User: Which surface of the target does this minibinder cover? The target is the phage major tail protein TP901-1, from an uncultured Caudovirales phage.

Target sequence: MATSTYLSNPTVKVGTTLAGIVDITDQVSAATLTVTAEALEDTAFGSTSRTMTAGLYNNSLTLTVYASYATSEAYAVLAPLLGTKCYIKVNPTSAADGSTNPGFVLSETFLSSIPVINASLGELSQWEIEFQGGVYSVDVTP

Starting binder: SGEAFAEAIMRVFRARQDELRGVIDGPVENLMVVEEDNDDGTSTWTLTAWFRRDGQPLTRTLTFVRPDDADSSDAAIEAAAQAVVARILALIRQ

Predicted structure:
Amino acid sequence: MATSTYLSNPTVKVGTTLAGIVDITDQVSAATLTVTAEALEDTAFGSTSRTMTAGLYNNSLTLTVYASYATSEAYAVLAPLLGTKCYIKVNPTSAADGSTNPGFVLSETFLSSIPVINASLGELSQWEIEFQGGVYSVDVTP
Amino acid sequence: SGEAFAEAIMRVFRARQDELRGVIDGPVENLMVVEEDNDDGTSTWTLTAWFRRDGQPLTRTLTFVRPDDADSSDAAIEAAAQAVVARILALIRQ
């Protein structure tokens, strides 16, 4: 069982602590959050129907970011996060957290790689950055 | 599995946002697309749009069910996305 959330113009903040997250919205063009629960069969012998129970959650967040090595831009913000547990918050709008602008939070997630792959000279490129694992929550508190 | 459809919805919506000129304050602030798998070979899709009208923040939500085995050709996906976007645009106009 999976739930995928796609945002085309999200507000995005990231950091190594939840209190210290930094706004990187201007570096991000899209976000996809997938929450996956493995359904485990627990059907009793002789049952006339299948019964299921939730297994472990496996969460991921993909950001599409504009490739840049400039100060305070994508690489400079993301590279220090490699190999560390991170905190990411994504909102549909730039307003404060609330029931009309929920903050989707992924806590203790891992940025596993930055695909700093070769771009053609003079071409703009985008990186797909994946954060794997962590605890999903929704913050609606202003 | 639903990624191509979600991307088509978002692309079509962005292209058609000008149809809301004069109806809402500025552009739609965000469109969120959620796909939830069901146990029966279908998925429930929910679109939520955030926008402002007469200075007030508003949302509109469209929910529908789609088979997981729906035609995945580029033309079929585009047509489905156009239909869904037309529906959410109509809700925003209300």

Advisor: It covers the target's N-terminal stretch, M1 to N9, and a neighboring patch formed by P92, T93, T100 and F104. The binder's first strand pairs with that stretch through backbone hydrogen bonds, while its first helix lies against target Y6, L7 and S8. All structures and binding changes here are computed, not measured in the lab.

User: Does the E35H variant weaken or strengthen the binder's association with the target?

Advisor: It is predicted to weaken it greatly. Binder E35, in the first strand, shares a backbone hydrogen bond with target S4. With histidine, no reliable arrangement of the complex emerges. Histidine offers the same backbone groups, so that bond alone cannot explain the loss.

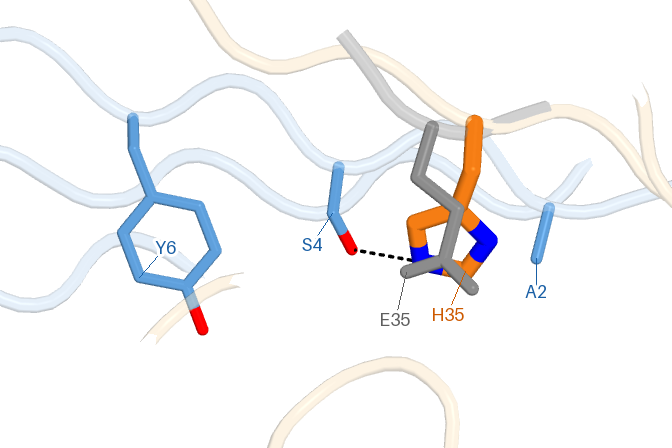
E35H near target A2, S4 and Y6, with the old side chain gray, the new one orange and target residues blue. Throughout, dashed lines are the polar contacts of just the one model drawn; the text goes by what most predictions agree on, which may be fewer bonds.

User: Up, down, or flat: binding after A6W?

Advisor: Far down, in the prediction. Binder A6, in the first helix, rests against target Y6, and tryptophan leaves the docking uncertain. A space that suits a methyl group probably cannot hold an indole ring.

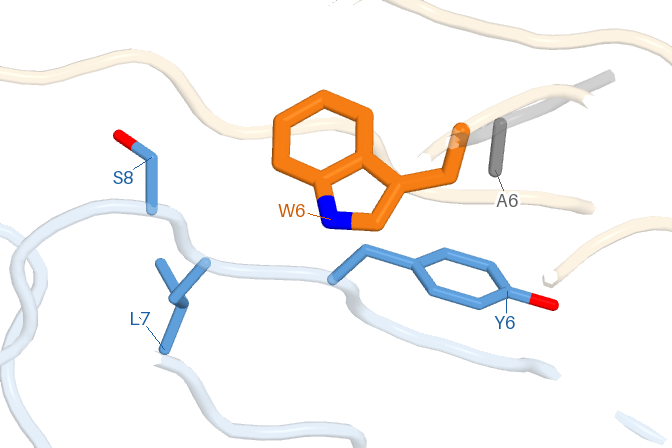
A6W beside target Y6, L7 and S8.

User: Is M32F worth synthesizing if my goal is tighter binding?

Advisor: No, it is expected to bind much worse. Binder M32 reaches from the first strand to target T5, L7 and F104. Phenylalanine is also hydrophobic, yet gives no dependable complex. Its rigid ring may be unable to follow a contour that flexible methionine fits.

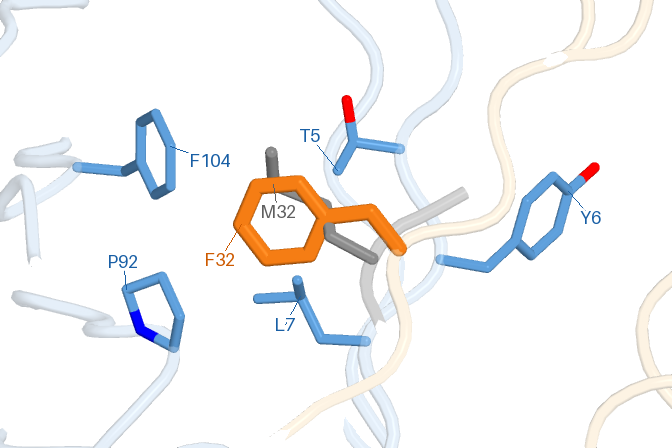
M32F among target T5, L7, P92 and F104.

User: And M32I: good idea or bad idea for binding?

Advisor: Bad idea; predicted binding drops, though less steeply than with phenylalanine. The binder's placement is again uncertain. Isoleucine branches near the backbone and is shorter than methionine, so the patch around target L7 and F104 seems to need reach and flexibility as well as greasiness.

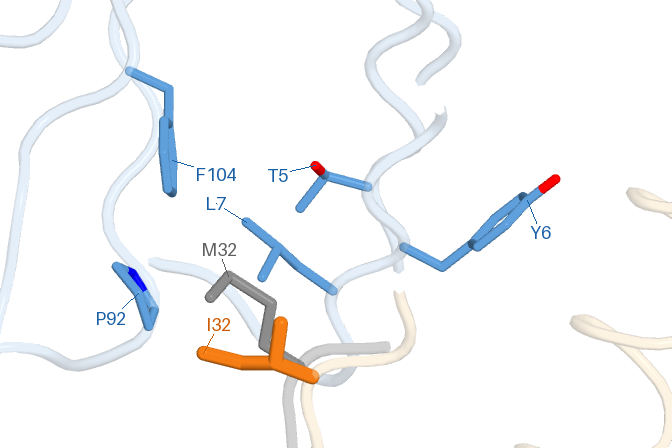
M32I with target T5, L7, P92 and F104.

User: Does D37E impair binding?

Advisor: No, it improves modelled binding. Binder D37, late in the first strand, pairs its backbone with target A2. Glutamate keeps that bond, adds a side-chain hydrogen bond to the A2 backbone and nestles against that residue. The extra methylene probably brings the carboxylate within reach. This becomes the best design so far, and later variants build on it.

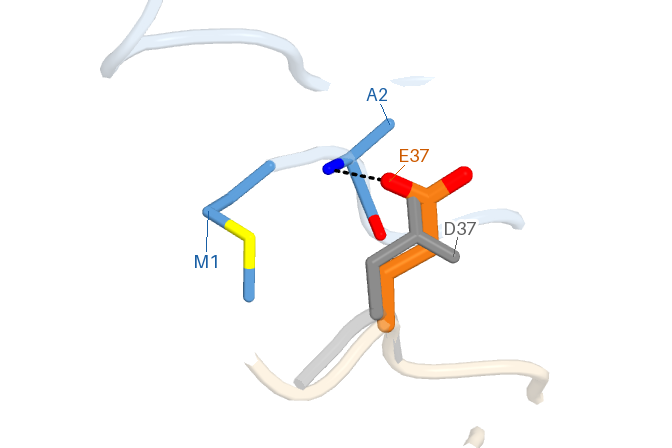
D37E next to target M1 and A2.

User: Good or bad for binding: E35M?

Advisor: Very bad, by prediction. Methionine keeps the backbone hydrogen bond that binder E35 makes with target S4, so the contacts leave this drop unexplained.

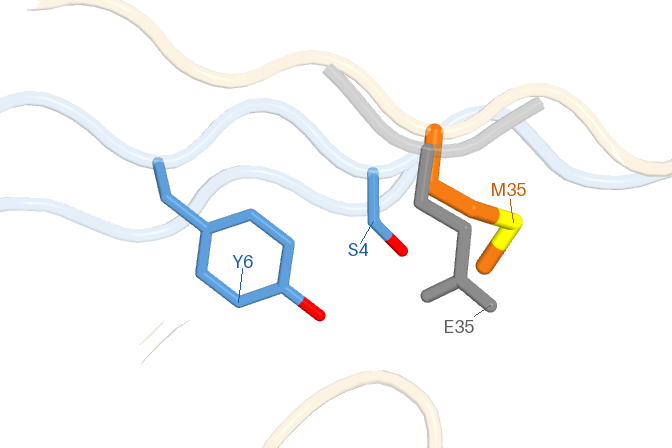
E35M near target S4 and Y6.

User: Does V34L weaken or strengthen the association?

Advisor: It sharply weakens the predicted association. Binder V34 sits midway along the pairing strand, against target T5, and with leucine the complex is poorly defined. Valine's beta-branched shape favors an extended strand, which leucine may support less well.

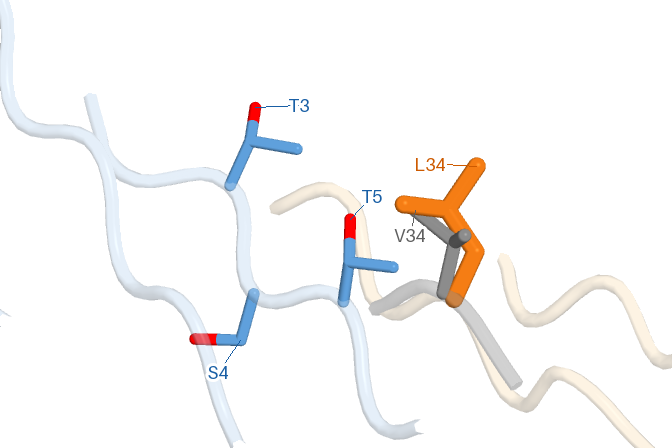
V34L opposite target T3, S4 and T5.

User: Up, down, or flat after V34S?

Advisor: Steeply down, as computed. Serine gives no trustworthy docking to replace valine's fit against target T5. A smaller residue fares poorly too, which suggests that shape matters more than simple crowding.

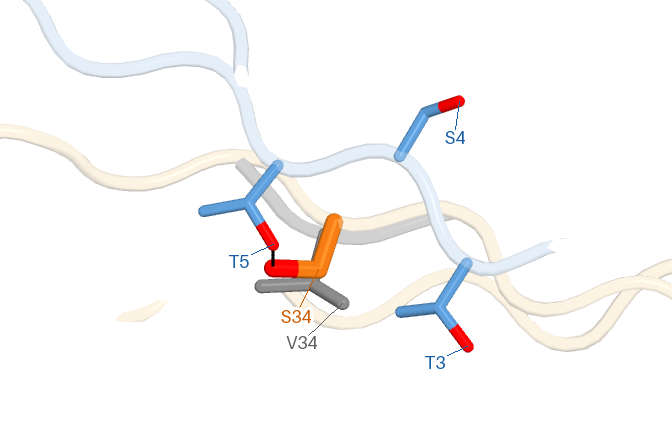
V34S facing target T3, S4 and T5.

User: Is R14I+N30H+M32K worth synthesizing for tighter binding?

Advisor: No, it is predicted to bind far worse than the best design so far. Binder R14, in the first helix, has no lasting target contact, N30 hydrogen-bonds to the backbones of target N9 and P92, and M32 meets target T5, L7 and F104. The variant has no clear binding position. Placing lysine's charge in a hydrophobic patch is a plausible cause, but the mutations cannot be judged separately.

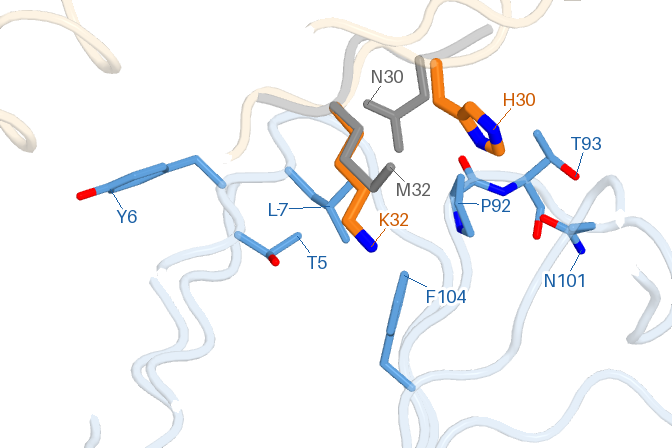
N30H and M32K laid onto the earlier design's pose, near target L7, P92, T93 and F104.

User: E36W: good idea or bad idea?

Advisor: Bad idea; computed binding falls a long way. Binder E36, in the pairing strand, only grazes target A2 and T3, yet tryptophan leaves the complex unresolved. Such light contact explains little, though the bulky ring might obstruct pairing.

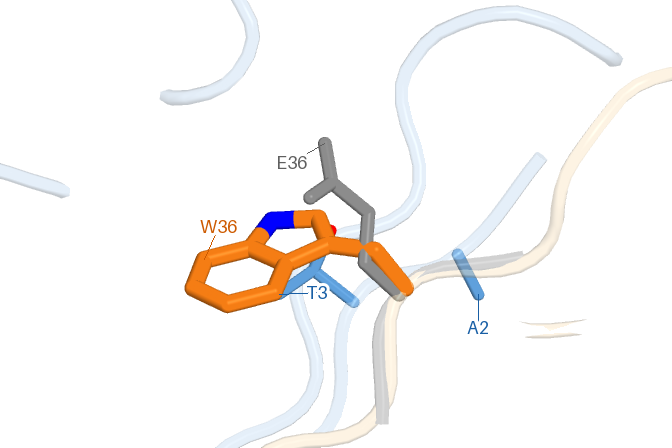
E36W laid onto the earlier design's pose, beside target A2 and T3.

User: Does R14Q+V34L+D39N impair binding?

Advisor: Yes, severely, in the prediction. Binder R14 makes no regular target contact, V34 meets target T5, and loop residue D39 skims target M1. The variant does not dock convincingly. V34L alone causes a large drop, so it may suffice here, and the other mutations do not rescue it.

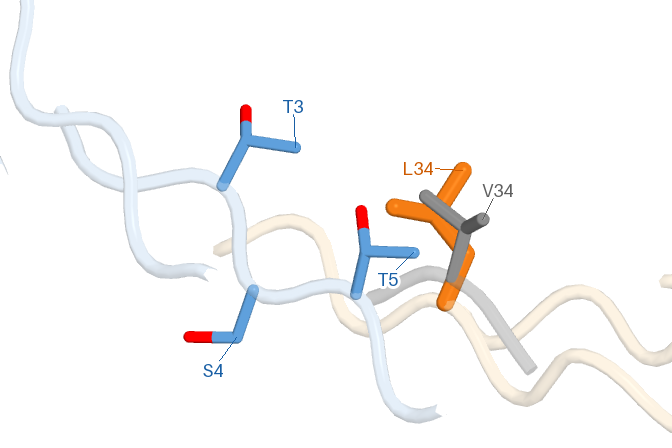
V34L near target T3, S4 and T5.

User: Good or bad for binding: E3M+A6E+E37K?

Advisor: Predicted to be very bad. In the binder's first helix, E3 brushes target Y6 and A6 lies against it, while E37 holds target A2. No reliable complex remains. Crowding a charge against the tyrosine or removing the carboxylate at binder position 37 could each contribute.

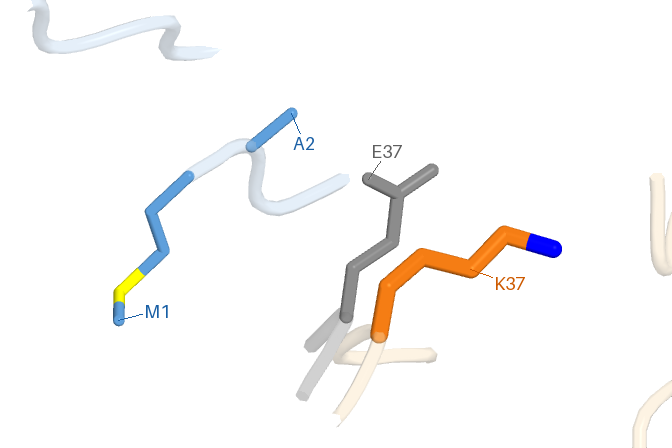
E37K beside target M1 and A2.

User: Does V34H weaken or strengthen the association?

Advisor: It greatly weakens the modelled association, leaving the binder's position in doubt. A polar, flat imidazole is probably a poor substitute for compact valine in the strand opposite target T5.

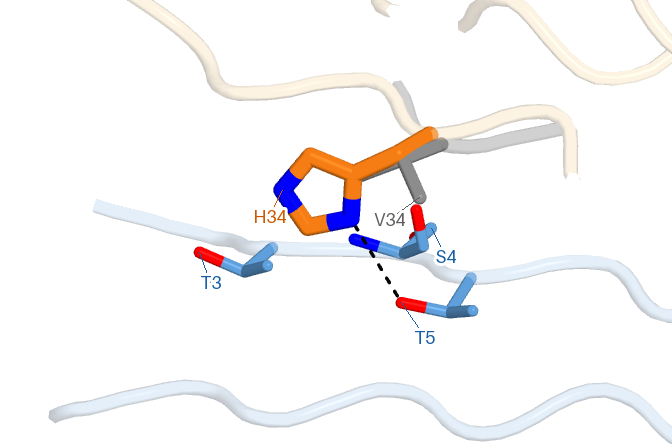
V34H across from target T3, S4 and T5.

User: Up, down, or flat after V34M?

Advisor: Far down, by prediction, with no settled docking. Methionine preserves valine's hydrophobic character beside target T5. Like leucine, serine and histidine, however, it lacks beta branching, which may be their shared shortcoming.

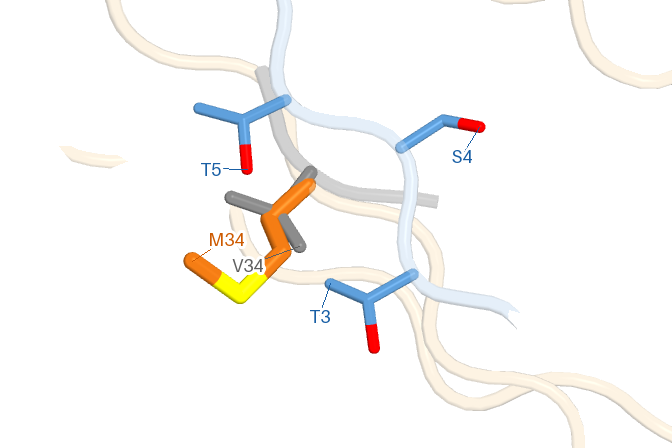
V34M alongside target T3, S4 and T5.

User: Is M32Q+V34A+E35G worth synthesizing?

Advisor: No, it is expected to bind much worse. These binder positions contact target L7 and F104, T5, and S4, respectively, and the variant has no well-defined complex. Glutamine is more polar than methionine, while alanine and glycine favor strands less than valine does. Any or all could be responsible.

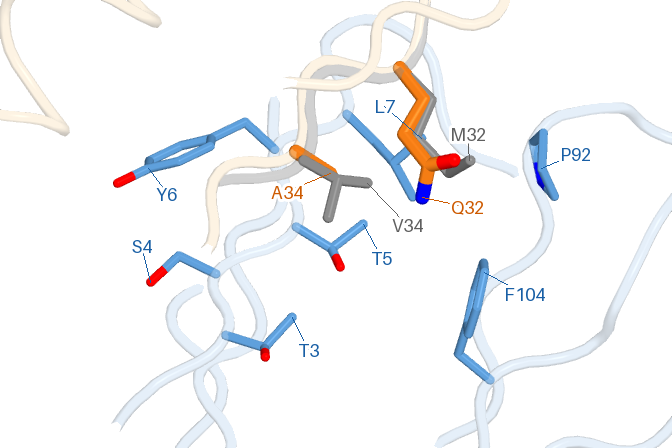
M32Q and V34A laid onto the earlier design's pose, near target T5, L7 and F104.

User: E3K+E35H+D39P: good idea or bad idea?

Advisor: Good idea; predicted affinity rises greatly. Binder K3 only brushes target Y6, as E3 does, and H35 keeps the backbone bond to target S4. In the loop, P39 settles against target M1, which D39 merely skims. Proline's nonpolar ring may suit that methionine and steady the loop, but no variant isolates it. E35H alone is strongly unfavorable in the starting design, so its effect may depend on the surrounding sequence. All three mutations join D37E in the best design so far.

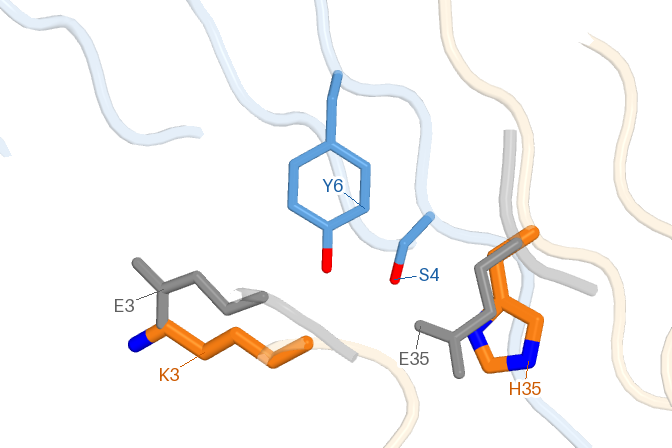
E35H and E3K near target S4 and Y6.

User: Does I88L impair binding?

Advisor: No, it improves predicted binding and is carried forward. Binder position 88, in the second helix, has no sustained target contact with either side chain, and binder V34 even loses its contact with target T5. The contacts do not explain the gain; a shift in the binder's internal packing is one possibility.

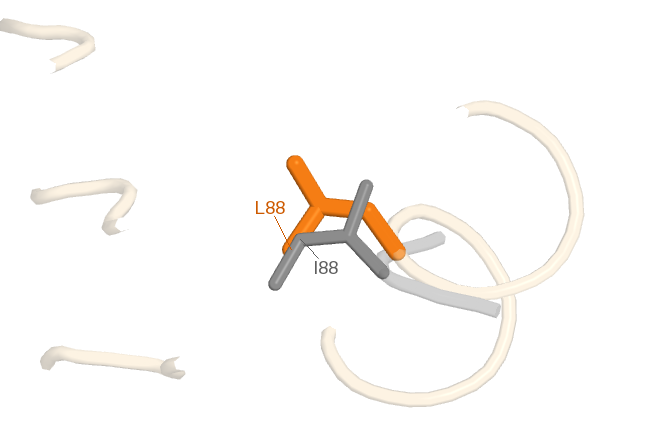
I88L, with no target residue close enough to be drawn.

User: Good or bad for binding: E37R?

Advisor: Bad, as computed, so glutamate stays. Arginine keeps the backbone pairing with target A2 but loses the side-chain hydrogen bond and the close fit there. Its guanidinium donates hydrogen bonds, so it presumably cannot replace an accepting carboxylate.

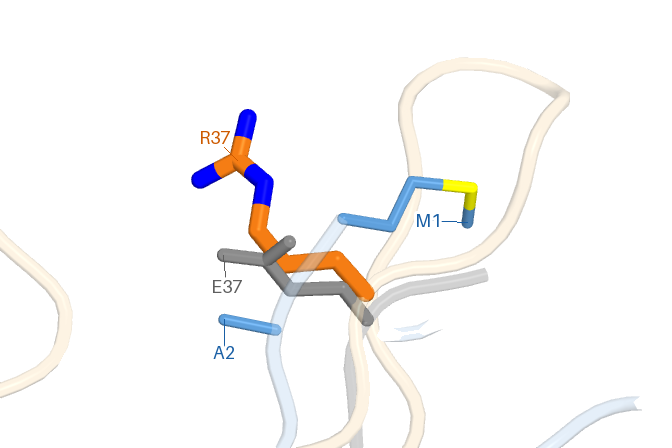
E37R next to target M1 and A2.

User: Which design is best overall?

Advisor: The one carrying E3K+E35H+D37E+D39P+I88L. It is predicted to bind far better than the starting design, with a confidently modelled interface.

Final binder: SGKAFAEAIMRVFRARQDELRGVIDGPVENLMVVHEENPDGTSTWTLTAWFRRDGQPLTRTLTFVRPDDADSSDAAIEAAAQAVVARLLALIRQ

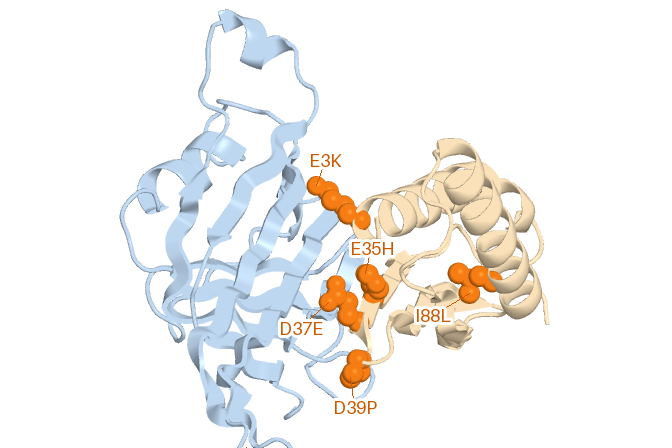
The whole final complex, with the target pale blue, the binder pale orange and side chains that differ from the start as orange spheres.

User: What does this target want from a binder?

Advisor: The predictions favor a strand paired with its N-terminal stretch: binder L31, V33, H35 and E37 form backbone bonds with target S8, Y6, S4 and A2. At one end, binder E29 and N30 hydrogen-bond to target N9, and N30 and W50 cover target P92 and T93. From the helix, small A6 meets target Y6, and M10 meets target L7 and S8.

On the binder, they favor flexible, hydrophobic methionine at 32, against target L7 and F104, and glutamate at 37, reaching target A2. Valine is preferred at 34, perhaps for strand shape, since its contact with target T5 proves dispensable. Lysine at 3, histidine at 35 and proline at 39 are supported only together, and leucine at 88 appears to help indirectly.

They disfavor tryptophan at 6 or 36, a ring or beta branch at 32, methionine at 35, arginine at 37 and every replacement tried at 34.